# Swaps in a minibinder against a putative pterin-4-alpha-carbinolamine dehydratase

A phenylalanine on a target helix marked one end of the binding site, beside a strand whose backbone was open to pairing. The target was a putative pterin-4-alpha-carbinolamine dehydratase, and its partner was a 73-residue minibinder. Every structure and outcome here was computed, with no measurement behind it.

Target sequence: MMSLTEKKCVPCEGGVPTIQGQEIENYTCQLKSKWTVVEEKLLRREFTFPDFVTALAFVNKVGAIAEEEGHHPDLHLSYGKVVVELWTHAIQGLSENDFIVAAKIDALGF

Starting binder: MSSGSSMTVTISGDNADLQLEFEFDEEGHPNLKIKWMKKGSKEFKEELKKFLEEHKEDFEKYKPLYDFLISFL

Computed backbone of the complex, before any changes:
């Protein structure tokens, strides 16, 4: 059985159905419990840090994952905090890529 | 106390474009929103370079952030 962190993101073309309903739960059970699903359209998680520099270091690590996978989250960096939001623009909702990247962020150990 | 300033910069990387929104809160701390947009890298570099020059003094307190942004040029 292949875990999400063992998978590779694949380009998602428009017109493909979003992940919804029970299928969302099949993915979120594999993630850290602090990820929130918003309106079945995006994943959101807040990470807290002691200062701006440590929060920025986290942003750089997430950026490296995003570049490797070719799938990038929205990030809100403020003093001591990073909010990560994952969704797939091409389909205006959730794809497997969103869950793959979320799992790889979880693996960073924050 | 510093006043807030806000702007949007489209940042392009090899695999994705970025949109960057900045503001500084009442305590002078930066708030940065990074949105991934699929746009060309030429526009990103030109806009980012102009933004950094126009706001150079605003970034002096936050050298790691400035270095992060420069790495895209």
């Amino acid at each position: 059985m292949m875990s999400l962190t063992e998978k590779k993101c694949v380009p998602c073309e428009g017109g493909v159905p979003t992940i919804q309903g029970q299928e969302i739960e099949n993915y979120t059970c594999q993630l850290k419990s602090k990820w929130t699903v918003v309106e079945e359209k995006l994943l959101r998680r807040e990470f807290t840090f002691p200062d701006f520099v440590t929060a920025l270091a986290f942003v750089n690590k997430v950026g490296a994952i995003a570049e490797e996978e070719g799938h990038h989250p929205d990030l809100h960096l403020s003093y001591g905090k990073v909010v990560v939001e994952l969704w797939t623009h091409a389909i205006q909702g959730l794809s497997e890529n969103d869950f793959i990247v979320a799992a790889k962020i979880d693996a960073l150990g924050f | 106390m510093s006043s807030g300033s806000s702007m949007t910069v489209t940042i392009s990387g090899d695999n994705a474009d970025l949109q960057l929104e900045f503001e500084f809160d009442e305590e002078g701390h930066p708030n940065l929103k990074i949105k991934w947009m699929k746009k060309g890298s030429k526009e990103f570099k030109e806009e980012l370079k102009k933004f950094l020059e126009e706001h150079k003094e605003d970034f002096e307190k936050y050298k790691p952030l400035y270095d992060f942004l420069i790495s895209f040029l």

In the starting model, the binder's third strand paired with target L75 and L77, while its second helix lay against target F52, L56, V59 and N60. Residues below belong to the binder unless marked as the target's.

## 1. L32N

L32, in the third strand, made a backbone hydrogen bond with target L77 and packed against it. It would seem that L32N left predicted affinity lower than at the start, and the swap was dropped. The binder could no longer be placed reliably. Asparagine offers the same backbone groups, so the likely problem was a polar amide against a greasy leucine.

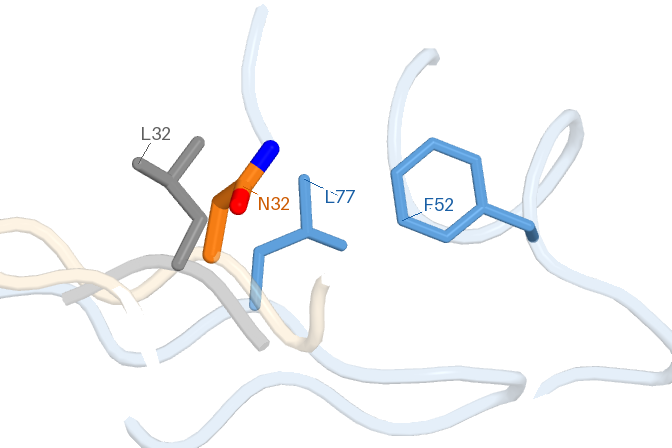
L32N laid onto the earlier pose near target F52 and L77, with the old side chain gray, the new one orange and target residues blue. Only one of the repeated predictions is pictured each time, with dashes for its possible hydrogen bonds; the discussion ignores those that don't recur across predictions.

## 2. F68I

F68, on the second helix, rested against target L56, V59 and N60. As long as F68I was included, the binder was expected to underperform the starting design, which stayed in place. No dependable pose emerged. Short, branched isoleucine probably could not cover the surface that the flat ring had spanned.

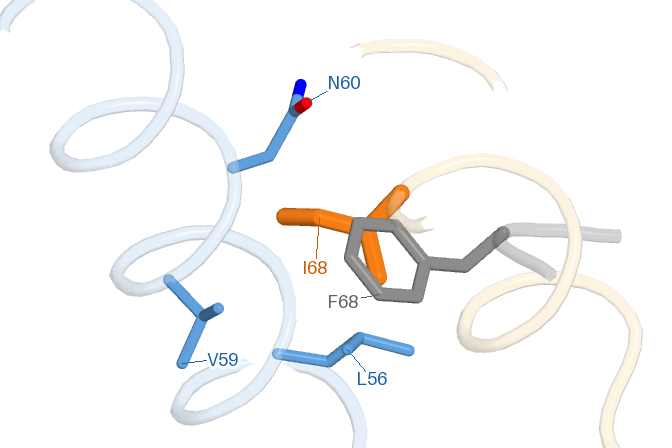
F68I beside target L56, V59 and N60.

## 3. N15L+N31L

Loop residue N15 had no lasting target contact, while N31, in the third strand, grazed target H76, L77 and S78. I'd call N15L+N31L a predicted loser against the start, and neither swap was kept. The pose became uncertain. Leucines may have suited these sites poorly if they faced water, but the two effects could not be separated.

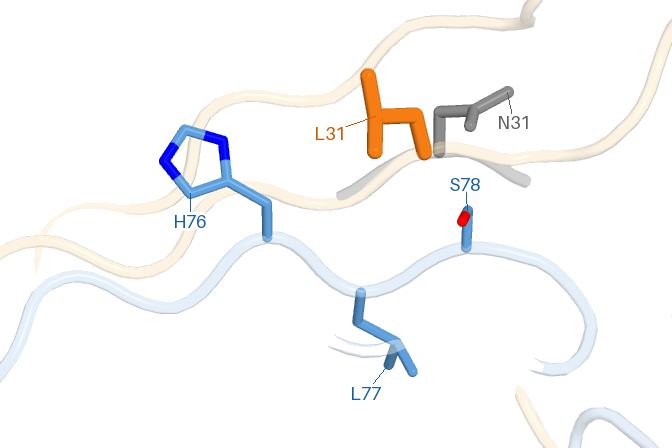
N31L beside target H76, L77 and S78.

## 4. L32V+F68L

This design shrank both L32, the partner of target L77, and F68, which covered target L56, V59 and N60. Per the model, L32V+F68L probably impaired recognition, so the starting design stood. Its placement was unresolved. Both replacements were hydrophobic, suggesting that reach and shape also mattered at one or both positions.

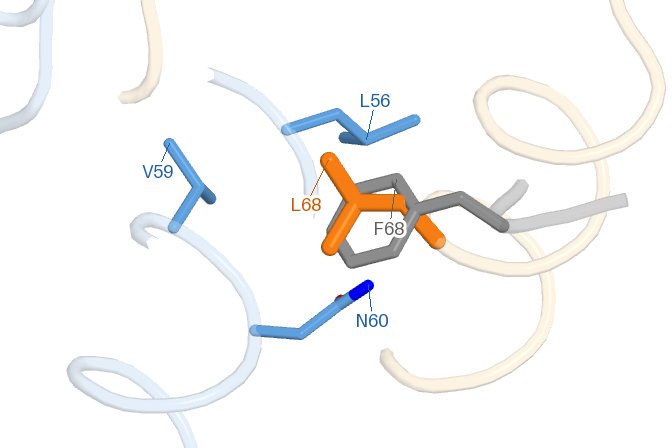
F68L beside target L56, V59 and N60.

## 5. I34A+Y62D

I34, in the third strand, met target L75 through packing and a backbone hydrogen bond, and loop residue Y62 leaned on target F52. Binding was computed for I34A+Y62D, which hurt it relative to the start and was discarded. No trustworthy pose remained. Trimming the strand side chain, putting a charge beside the target's ring, or both could have weakened nonpolar packing.

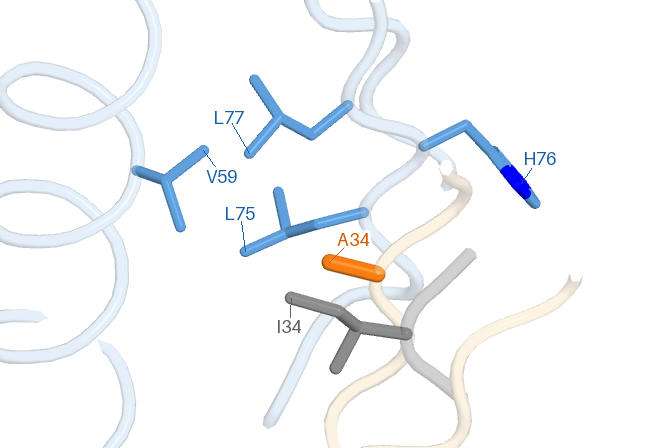
I34A among target V59, L75, H76 and L77.

## 6. W36D

W36, in the loop after the third strand, lay against target H72 and P73 and made a backbone hydrogen bond to target D74. The modelled interface after W36D was plausibly more stable, and this became the best design so far.

D36 kept the hydrogen bond but gave up the packing, and Y62 left target F52. Neighboring M37, however, gained contact with target V59 and G63 and a backbone hydrogen bond with target P73. Removing the bulky indole may have let the loop settle with M37 against the target helix.

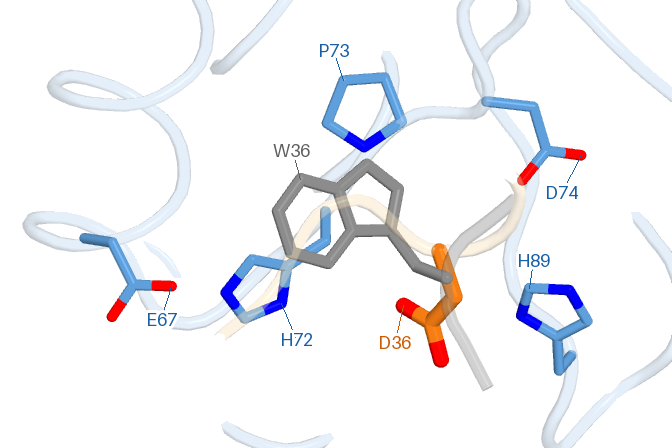
W36D near target E67, H72, P73, D74 and H89.

## 7. I34M+D36E+F68Q

I34 paired with and packed against target L75, D36 bonded through its backbone to target D74, and F68 covered target L56, V59 and N60. It would seem that I34M+D36E+F68Q left predicted affinity far below the best design so far, and the swaps were rejected. The model found no convincing arrangement. Polar glutamine on a largely nonpolar patch was a reasonable suspect, though the other swaps may have contributed.

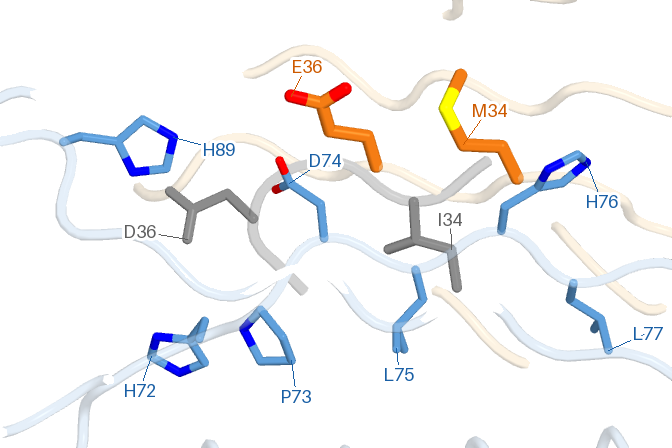
I34M+D36E laid onto the earlier pose, near target H72 through L77 and H89.

## 8. I34S+F68W

Here I34, against target L75, became small and polar, while F68, against target L56, V59 and N60, became a larger aromatic. With I34S+F68W included, the binder was predicted to fall far short of the W36D design, which remained the best so far. Its position on the target was unclear. Serine may have removed useful packing, or tryptophan may have been too bulky.

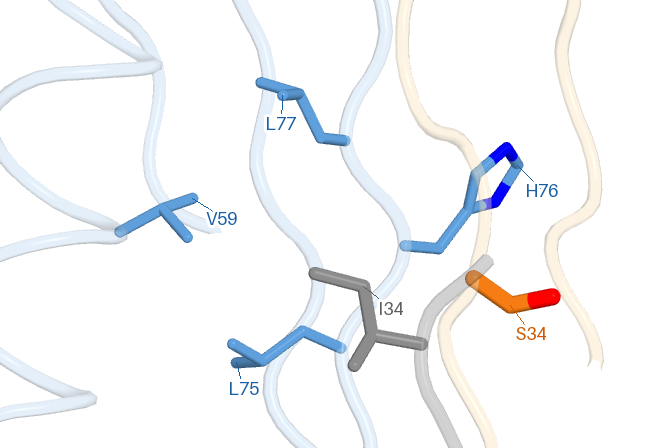
I34S laid onto the earlier pose, near target V59, L75, H76 and L77.

## 9. M37F+K38R

In the loop, M37 touched target V59, G63 and L75 and paired with the backbone of target P73, while K38 rested on target H72. I'd call M37F+K38R a winner for predicted binding, and both swaps were carried forward.

F37 kept the methionine's contacts, and R38 added a hydrogen bond to target H72 while still lying against it. Glycine leaves room on a helix surface, so a ring may have filled the space over target G63 well. Arginine's broad, donor-rich tip could equally have supplied the gain.

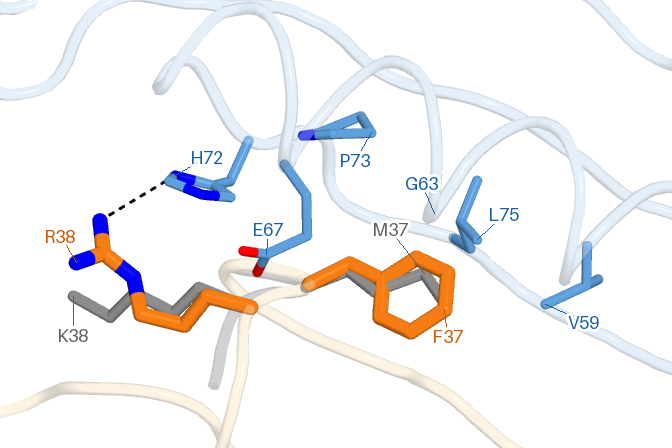
M37F+K38R among target V59, G63, E67, H72, P73 and L75.

## 10. F22L+K33Y+P64E

F22, in the second strand, had no regular target contact. K33, in the third, lay on target H76, and P64, in the second helix, met target V53. Per the model, F22L+K33Y+P64E probably enhanced recognition by a large margin, giving a new best design so far.

Y33 both packed against and hydrogen-bonded to target H76, E64 still touched target V53, and Y62 returned to target F52. L22 stayed out of the interface. Tyrosine's ring and hydroxyl suit a histidine partner, and replacing proline may have steadied the helix, but no swap was tested alone.

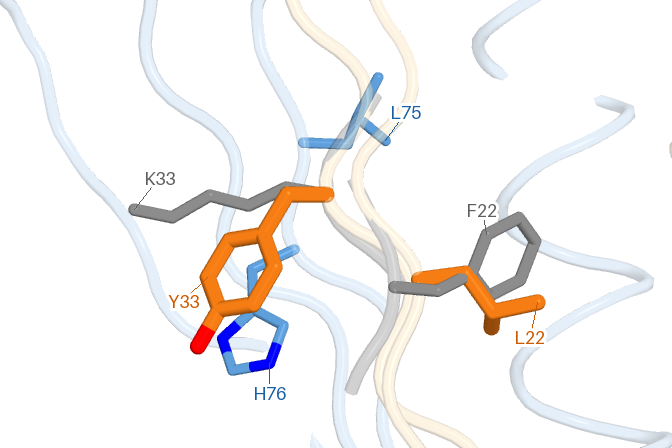
K33Y+F22L with target L75 and H76.

## 11. F68V

F68 still sat on target L56, V59 and N60. Binding was modelled for F68V, which hurt it badly compared with the best design so far, so phenylalanine stayed. The complex had no reliable pose. As with isoleucine, a smaller branched residue apparently could not replace the ring, and both also tend to sit less comfortably in helices.

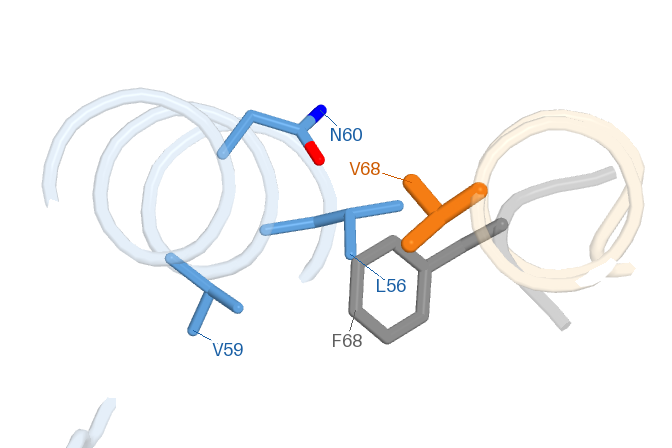
F68V beside target L56, V59 and N60.

## 12. V9A+L18I

Neither V9, in the first strand, nor loop residue L18 touched the target consistently. The predicted interface after V9A+L18I was plausibly more stable, and the pair was kept. Both positions remained outside the interface, while Y33 gained packing against target L75. A small adjustment within the binder's fold was possible, but the contacts gave no direct explanation.

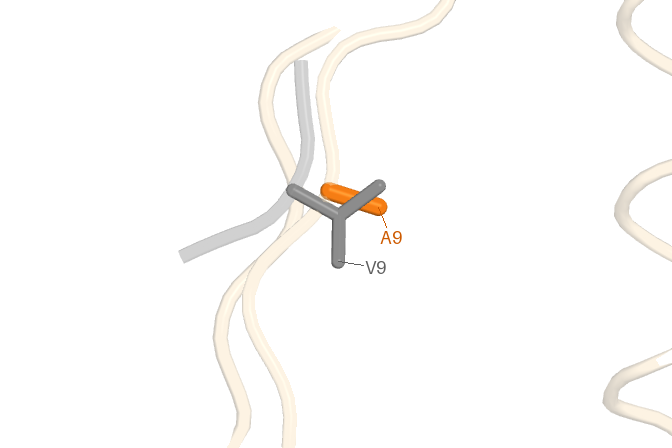
V9A, with no target residue close enough to draw.

## 13. E27N+G40P

E27 and G40 sat in loops without persistent target contacts. It would seem that E27N+G40P left computed affinity below that of the best design so far, and it was set aside. Neither new residue engaged the target, and I34 regained packing on target L75 that had lapsed, so the contacts did not explain the decline. Proline might have restricted the loop that carried F37 and R38.

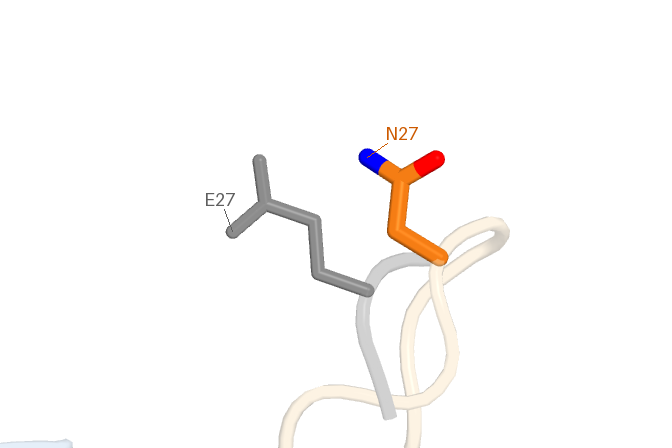
E27N, with no target residue within drawing range.

## 14. Q19K+K45R

Q19, in the second strand, and K45, in the first helix, had no stable partners on the target. With Q19K+K45R included, the binder was expected to track the best design so far closely, and the pair was not adopted. The new residues found no partners either. I34 picked up packing on target L75, while Y33 lost a hydrogen bond to target D74 and packing on target D74 and L75. These shifts may have been minor or offsetting.

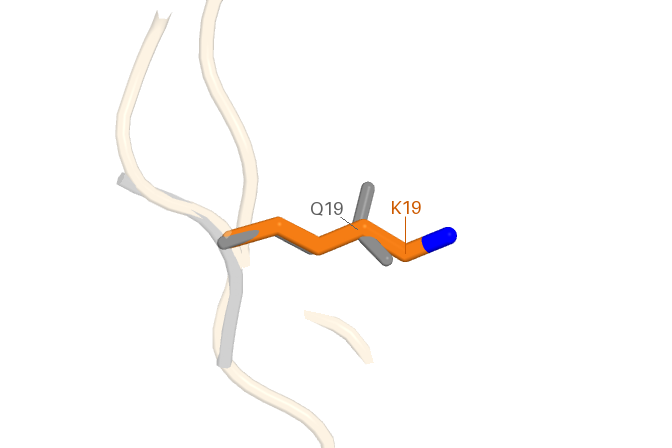
Q19K, with no target residue near enough to show.

## 15. A16D+S41G

Loop residues A16 and S41 made no sustained contact with the target. I'd call A16D+S41G a predicted winner, and it became the best design so far. Neither D16 nor G41 joined the interface, leaving the gain unexplained by contacts. Aspartate and glycine are common in turns, so more relaxed loops were one possibility.

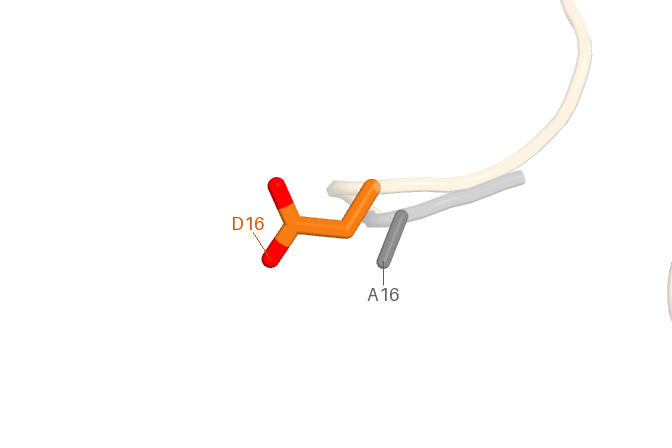
A16D, with no target residue close enough to appear.

## 16. F37H+L65V

F37 nestled against target V59, G63, P73 and L75, with a backbone bond to target P73, and L65, on the second helix, touched target F52. Per the model, F37H+L65V probably impaired recognition severely, and the design was dropped.

H37 kept the backbone bond and touched target G63 and L75, but no longer packed against target V59 or P73. V65 still reached target F52, and D36 gained a backbone bond with target P73. Meanwhile, K39 lost target E67 and Y62 lost target F52. The smaller, polar histidine probably matched its hydrophobic surroundings poorly, though valine may have shared the blame.

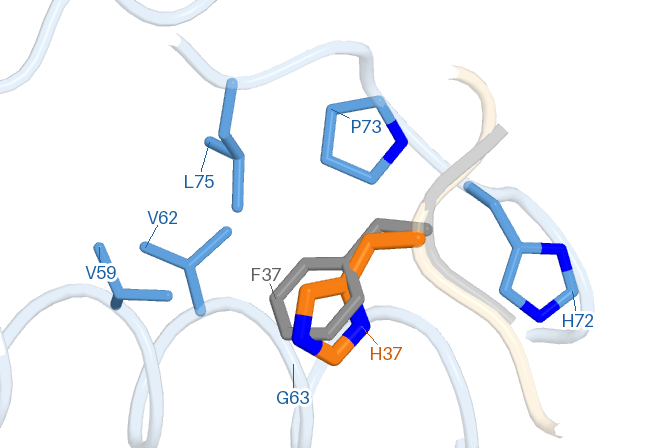
F37H among target V59, V62, G63, H72, P73 and L75.

## 17. F37P+R38K+E64P

F37 covered the patch around target G63 and paired with target P73, R38 hydrogen-bonded to target H72, and E64 touched target V53. Binding was predicted for F37P+R38K+E64P, which hurt it greatly, leaving the best design so far unchanged.

P37 touched only target H72 and P73 and lost the backbone bond, consistent with proline's lack of an amide hydrogen. K38 had no lasting contact, P64 merely brushed target V53 and L56, and K39 left target E67. The loop appeared to have lost much of its hold, although the cost could not be assigned to one swap.

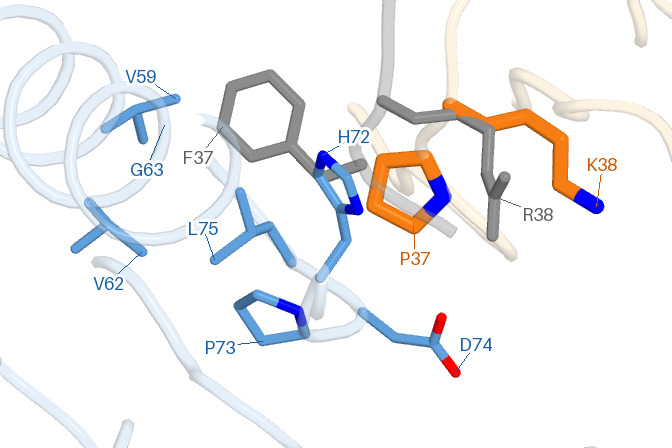
F37P+R38K among target V59, V62, G63 and H72 through L75.

## The final design and what the target wanted

Design 15 was the best overall, carrying V9A+A16D+L18I+F22L+K33Y+W36D+M37F+K38R+S41G+P64E. It was predicted to bind far better than the start, with a confidently modelled interface.

Final binder: MSSGSSMTATISGDNDDIQLELEFDEEGHPNLYIKDFRKGGKEFKEELKKFLEEHKEDFEKYKELYDFLISFL

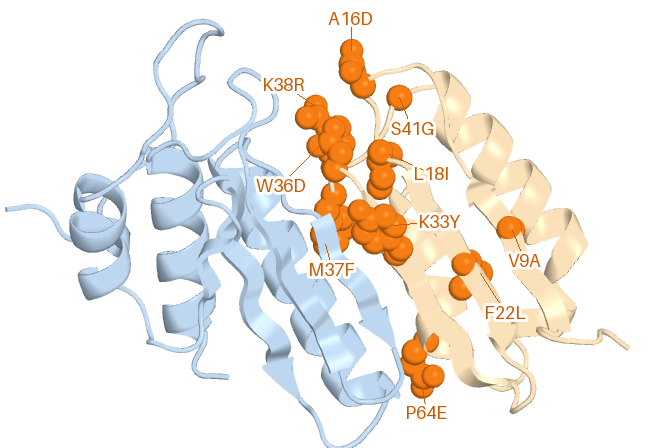
The final complex, with the target pale blue, the binder pale orange and side chains that differ from the start as orange spheres.

The predictions favored a strand paired with target L77 and L75 through hydrophobic L32 and I34, with Y33 over target H76. P30, Y62 and L65 gathered around target F52, H29 met target Y79, and E64 met target V53. Phenylalanine was preferred at position 68, against target L56, V59 and N60.

In the loop, they favored aspartate over tryptophan at 36, a large nonpolar ring at 37 over target V59, G63 and L75, and arginine at 38 bonding to target H72, with K39 against target E67. The preferences at 33, 34, 37, 38 and 64 rested on combined swaps.

Single swaps argued against asparagine at 32 and smaller branched residues at 68. Combined swaps suggested also avoiding small or polar residues at 34, histidine at 37, and proline at 37, 40 or 64.